The target is a DUF6968 domain-containing protein from Sphingomonadaceae, possibly a single domain of it: MVDDVIAERMFMVDGCEVFCRFFKPERDGSDFSCRYVIDWPDKAKARYVLGVDSIQALLLAMQSAHVDLLMVRKDDGASVIWLDRESLGLPLSQGLRDLDPDGYF

The starting binder is a nanobody: QVQLVESGGGLVQTGGSLRLSCAASGRTSYLMAMGWFRQAPGKEREFVSSIDLLQDLLFYANSVKGRFTISRDNAKNTVYLQMNSLKAEDTAVYYCAASETVSTHLDDESRYDYWGQGTQVTVSS

In silico complex, binder last:
Amino acid sequence: MVDDVIAERMFMVDGCEVFCRFFKPERDGSDFSCRYVIDWPDKAKARYVLGVDSIQALLLAMQSAHVDLLMVRKDDGASVIWLDRESLGLPLSQGLRDLDPDGYF
Amino acid sequence: QVQLVESGGGLVQTGGSLRLSCAASGRTSYLMAMGWFRQAPGKEREFVSSIDLLQDLLFYANSVKGRFTISRDNAKNTVYLQMNSLKAEDTAVYYCAASETVSTHLDDESRYDYWGQGTQVTVSS
């Protein structure tokens, strides 16, 4: 049973299918934690973010995953696309838009 | 693994200005926050300012609000602390810190995974 996964998206990274999965936000002390996993071709990588409530934690997890994906273009020169597009359809704060020269959002 | 290097410290007179820089290198793509802490002789290290790199939100200790401004460059590998209207009480070693986890408690030093070696700021009368 995978009831903790609440959303996912498949990206193409250098021709390989890479899934990004977001898990149900959970209370973590006075904060909420939202875990996400990106199944990179060489190794799955799990990360989490904290927010003041489950909504902020989820939103920040999507923003963090977006940055992780964009940075492989910069760091590794990898092709990263979704639906044959350079735009990955994830949120990105205005202060981070220079990581995405395509002007996401 | 991230390394942080502070620069821009020095001697300045009361009422003067100084700009600190913190350059991050290594696996900086996972950083979610950066901030400044300071430690005066004989005192505990205290929060000065921080920036949430995912939300682009800025935080300040009450003692520096209106005088200090935190900012970053477009590549987000370097963070700056512009310090205006400096007072003798601002004399301290200033440390840059960075976190791989976004948190609502960015004034808490336990939230930070990486630390620089510090840069001395001395404010004289």

The target site combines strands (including D31, K45 and R47 through G51), helices (including L60, Q63, S64, V67, D68, M71, G95 and L96) and loop residues such as V52 and S93. Numbering is sequential along each chain, with no antibody scheme. All structures and changes in binding here are computed, and none has been checked by experiment. Mutations are always in the binder, and each variant is built on and compared with the incumbent, the best design so far.

Q: What comes of S to D at position 29 in CDR1, with T to S at 101 and V to N at 102 in CDR3?

A: The variant is disfavored by the calculation. All three positions become more polar, but neither design is placed reliably on the target, so contacts cannot explain the result.

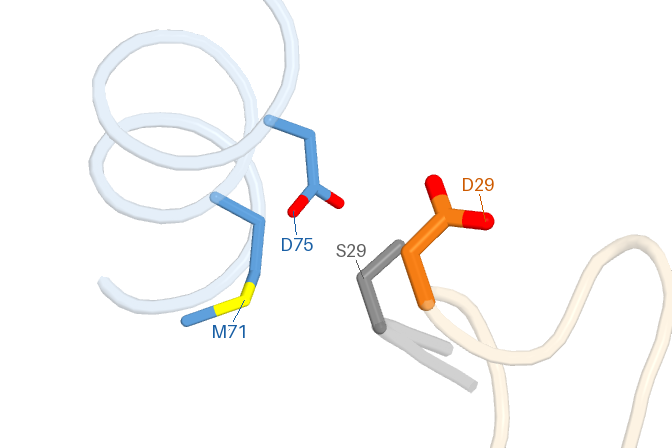
S to D at position 29 near target M71 and D75, with the old side chain gray, the new one orange and target residues blue. The close-ups each come from a single predicted structure, whose polar contacts are dashed; a bond that most other predictions lack is treated as absent in the text.

Q: What about S to T at position 29, S to G at 103 and H to F at 105?

A: This comes out behind in the prediction. Glycine adds flexibility to CDR3 and phenylalanine removes a hydrogen-bonding group, but with the binding mode unresolved, neither can be blamed.

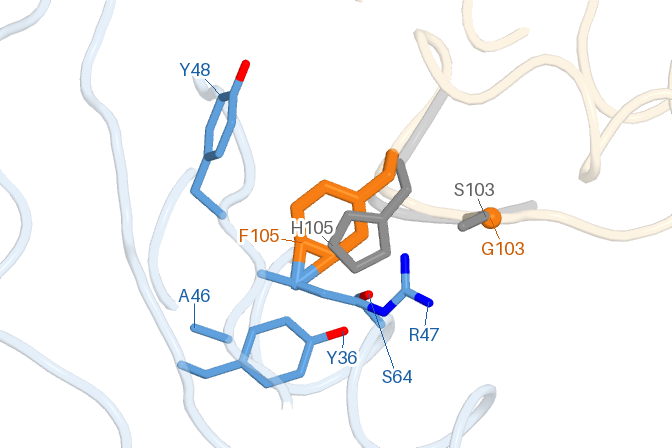
H to F at 105 and S to G at 103, old binder overlaid on the new pose, with target Y36, R47, Y48 and S64.

Q: How does L to H at position 54 and D to S at 56, both in CDR2, fare alongside T to V at 104 in CDR3?

A: The combination is predicted to bind more weakly. Again there is no dependable structure to interpret, and the starting design stays.

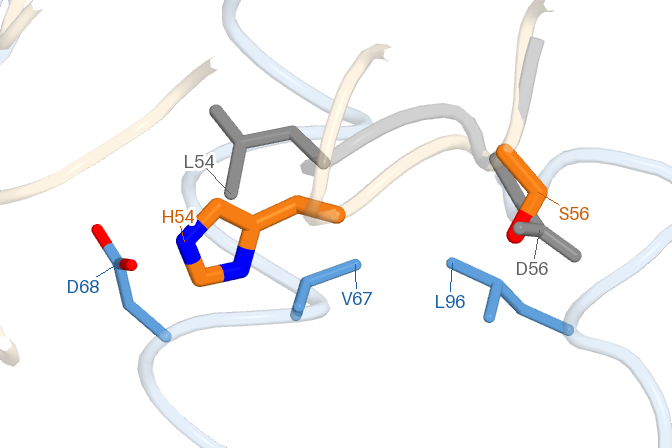
L to H at 54 and D to S at 56, old binder overlaid on the new pose, with target V67, D68 and L96.

Q: What does Y to N at position 30 in CDR1 do?

A: The prediction is essentially unchanged, though a pose does emerge. N30 hydrogen-bonds to target K45, lies against target R47 and forms a backbone hydrogen bond with it. These contacts bring no clear advantage, so Y30 stays.

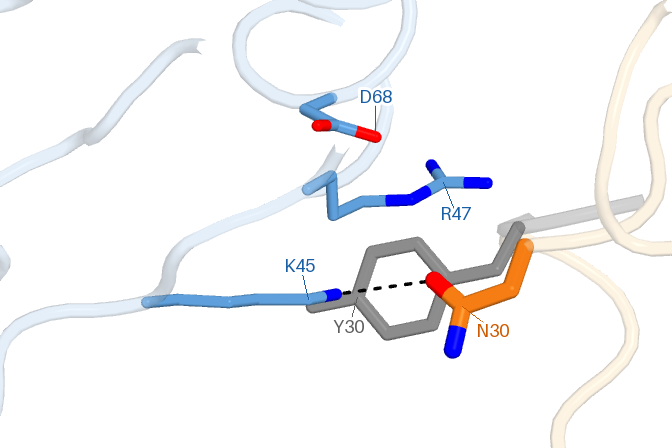
Y to N at 30, with target K45, R47 and D68.

Q: And S to L at position 103?

A: Leucine is disfavored by the calculation. It is larger and more hydrophobic than serine, but no trustworthy contacts show why it does worse.

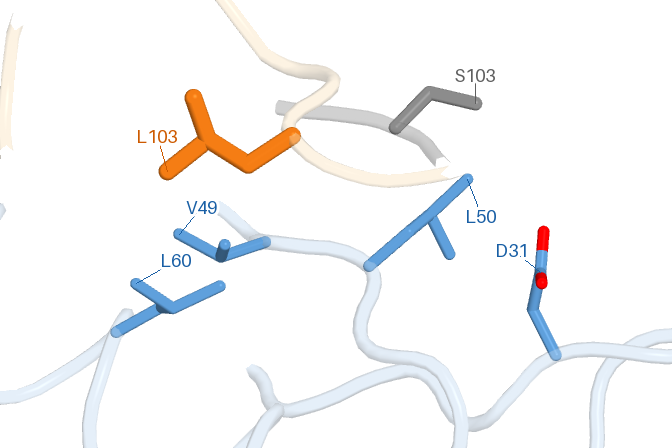
S to L at 103, with target D31, V49, L50 and L60.

Q: What follows from E to Q at position 100 in CDR3?

A: Predicted binding weakens. The mutation keeps the side chain's shape and removes its charge, which suggests the charge is useful, although both poses are too uncertain to identify a partner.

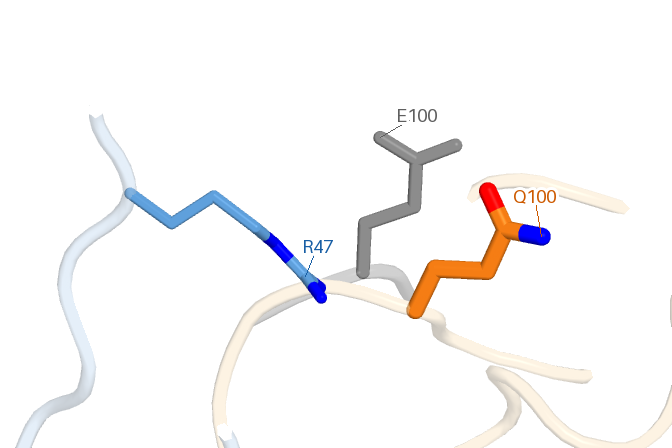
E to Q at 100, with target R47.

Q: How does T to V at position 104 fare alone?

A: It comes out level in the prediction. With a methyl replacing the hydroxyl, the previously unplaced binder settles with V104 against target L50, G51 and V52. That nonpolar patch plausibly suits valine, but the mutation is not kept.

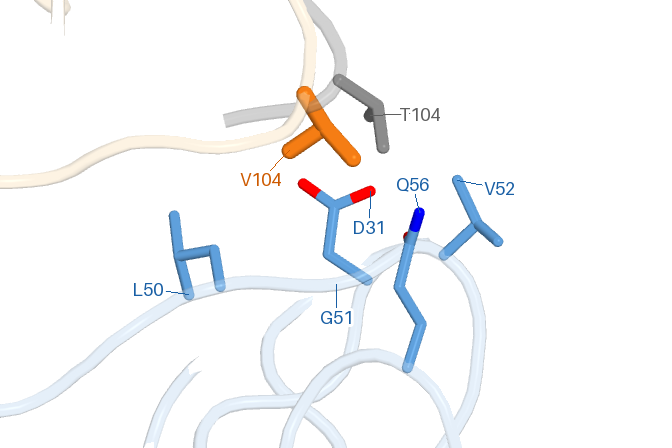
T to V at 104, with target D31, L50, G51, V52 and Q56.

Q: What about T to P at position 104?

A: Proline is favored by the calculation and the variant becomes the incumbent. Where threonine had no reliable placement, P104 rests against target L50, G51 and V52 and also reaches target D31. Since valine covers most of this patch without a gain, the extra contact or proline's stiffening of CDR3 may make the difference.

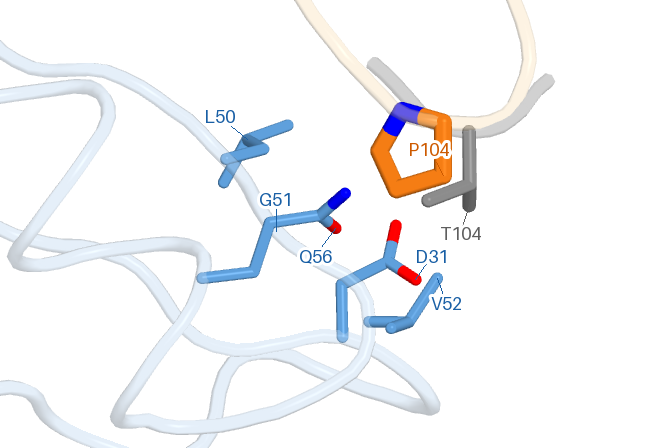
T to P at 104, with target D31, L50, G51, V52 and Q56.

Q: With P104 in place, what does S to T at position 103 do?

A: The variant comes out behind in the prediction. S103 sits against target L50, whereas T103 only grazes it. Binder T101 loses its hydrogen bond to the backbone of target Y48 and P104 loses target D31, although binder S29 gains contact with target M71. The added methyl may shift the loop in this background.

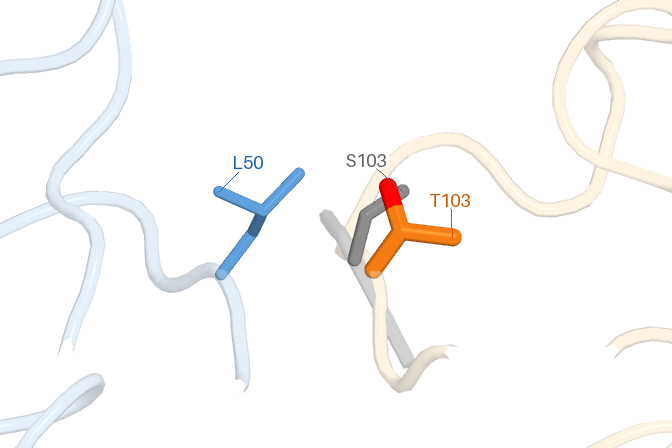
S to T at 103, with target L50.

Q: What if L to F at position 53 in CDR2 and V to A at 102 accompany S to T at 103?

A: This set is predicted to bind more weakly. F53 brushes target S93 and L96, where leucine brushed only L96. A102 retains valine's contact with target V49 and its backbone bond with target L50, and T103 still lies against L50. Binder Y30 gains a hydrogen bond to target K45, but the T101 and P104 contacts lost in the previous variant go again, possibly for the same reason.

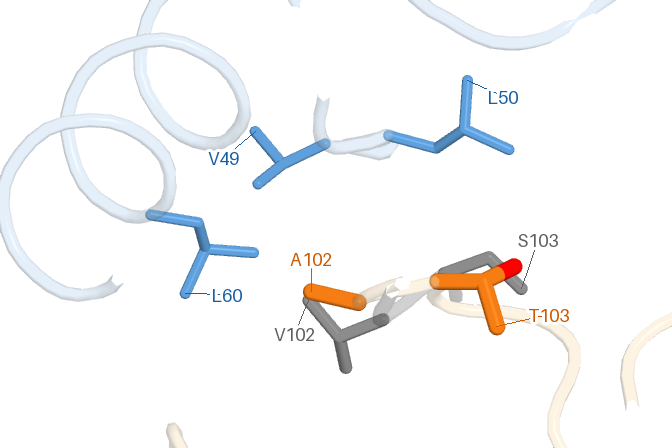
V to A at 102 and S to T at 103, with target V49, L50 and L60.

Q: What comes of S to P at position 29, T to A at 101 and H to N at 105?

A: The calculation strongly disfavors them, and the pose becomes unreliable. In the incumbent, S29 skims target M71 and D75, T101 lies against target Y48 and hydrogen-bonds to its backbone, and H105 hydrogen-bonds to target D31. Alanine has no hydroxyl, asparagine may not reach as histidine does, and proline constrains CDR1. Any of these could contribute.

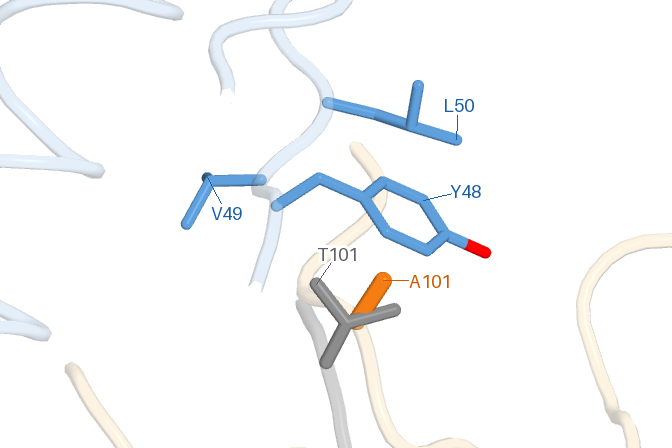
T to A at 101, with target Y48, V49 and L50.

Q: How does L to V at position 54 fare with E to R at 100 and S to R at 103?

A: It falls far behind in the prediction, with no dependable placement left. L54 had nestled against target L60, Q63 and S64, with a backbone hydrogen bond to target S93, and valine may be too short for that space. E100 had a backbone bond to target R47, so arginine there could bring like charges together. R103 puts a long, charged chain where serine met target L50. The three effects cannot be separated.

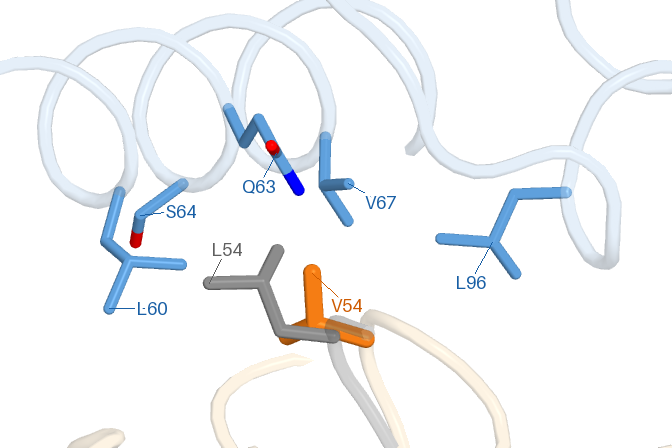
L to V at 54, overlaid on the incumbent's pose, with target L60, Q63, S64, V67 and L96.

Q: What about M to R at position 32 in CDR1, L to F at 53 and S to T at 103?

A: The variant is predicted to bind much more tightly, and all three mutations carry forward. M32 contacted only target V67. R32 keeps that contact, hydrogen-bonds to target S64 and its backbone, and forms a salt bridge with target D68, despite the like charge of target R47 nearby. F53 touches target S93 and L96 lightly, and T103 stays against target L50.

Elsewhere, binder S29 gains target M71, V102 gains target L60, and D56 hydrogen-bonds to target S93. The T101 bond to target Y48, the P104 contact with target D31 and a salt bridge from binder R111 to D31 are lost. R32 is the likeliest source of the gain, since the other two mutations appeared in losing variants, but it is never tested alone.

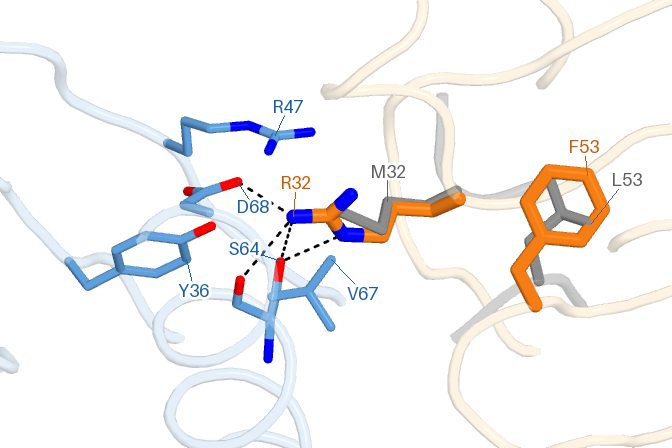
M to R at 32 and L to F at 53, with target Y36, R47, S64, V67 and D68.

Q: What follows from E to Y at position 100, P to Y at 104 and R to N at 111, all in CDR3?

A: Predicted binding is far weaker, and the complex is no longer modelled with confidence. E100 had its backbone bond to target R47, P104 covered target L50, G51 and V52, and R111 had only glancing contact with target D31 and L50. Tyrosine may be too bulky at 104, though the lost charge at 100 or the change at 111 could also matter.

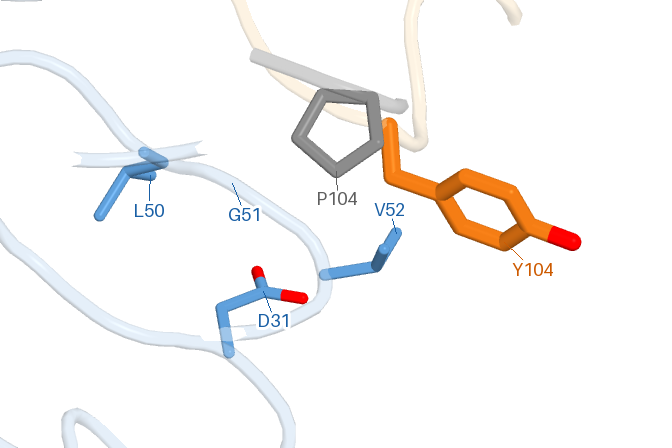
P to Y at 104, overlaid on the incumbent's pose, with target D31, L50, G51 and V52.

Q: What does V to A at position 102 do alone?

A: The calculation sees little difference, and V102 stays. Alanine keeps the contact with target V49 and the backbone-to-backbone bond with target L50. It gives up target L60, and binder D56 loses its bond to target S93. The backbone pairing apparently matters more here than side-chain size.

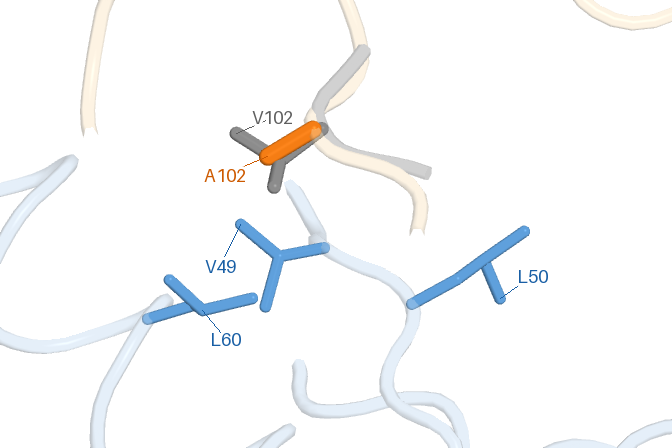
V to A at 102, with target V49, L50 and L60.

Q: And E to P at position 109 in CDR3?

A: The prediction hardly moves, so the incumbent stands. Neither residue makes lasting contact with the target, which probably explains the tolerance. The bond from binder D56 to target S93 again disappears at no evident cost.

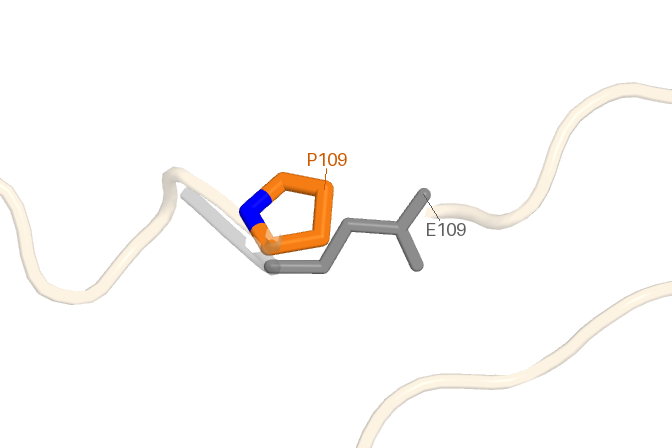
E to P at 109, with no target residue close enough to draw.

The best design overall carries M to R at position 32, L to F at 53, S to T at 103 and T to P at 104. It comes out far ahead of the start in the prediction, with an interface modelled at moderate confidence.

Its sequence is: QVQLVESGGGLVQTGGSLRLSCAASGRTSYLRAMGWFRQAPGKEREFVSSIDFLQDLLFYANSVKGRFTISRDNAKNTVYLQMNSLKAEDTAVYYCAASETVTPHLDDESRYDYWGQGTQVTVSS

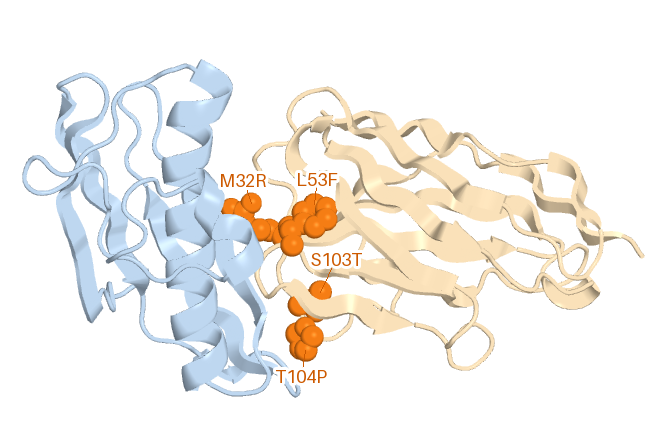
The whole final complex, target pale blue and binder pale orange, with side chains that differ from the start as orange spheres.

The predictions favor a CDR3 that runs along target R47 through V52, held by backbone hydrogen bonds from binder positions 100 and 102. Position 102 accepts valine or alanine, while 104 does best with a compact, rigid proline over target L50, G51 and V52. Binder T101 lies against target Y48, and H105 supplies a hydrogen bond to target D31. Position 103 appears to need a small residue, with threonine succeeding only in the company of R32 and F53.

On the helical side, the favored design has arginine at 32, long enough to contact target V67 while bonding to S64 and D68, and leucine at 54 against target L60, Q63 and S64. Binder Y30 adds contact with target K45, R47 and D68. Position 109 and the bond from 56 to target S93 seem to matter little.

The calculations argue against neutralizing E100 or placing leucine at 103, both tested singly in the starting design. With less certainty, because these mutations came in groups, they also discourage arginine at 100 or 103, tyrosine at 104, and replacing L54, T101 or H105.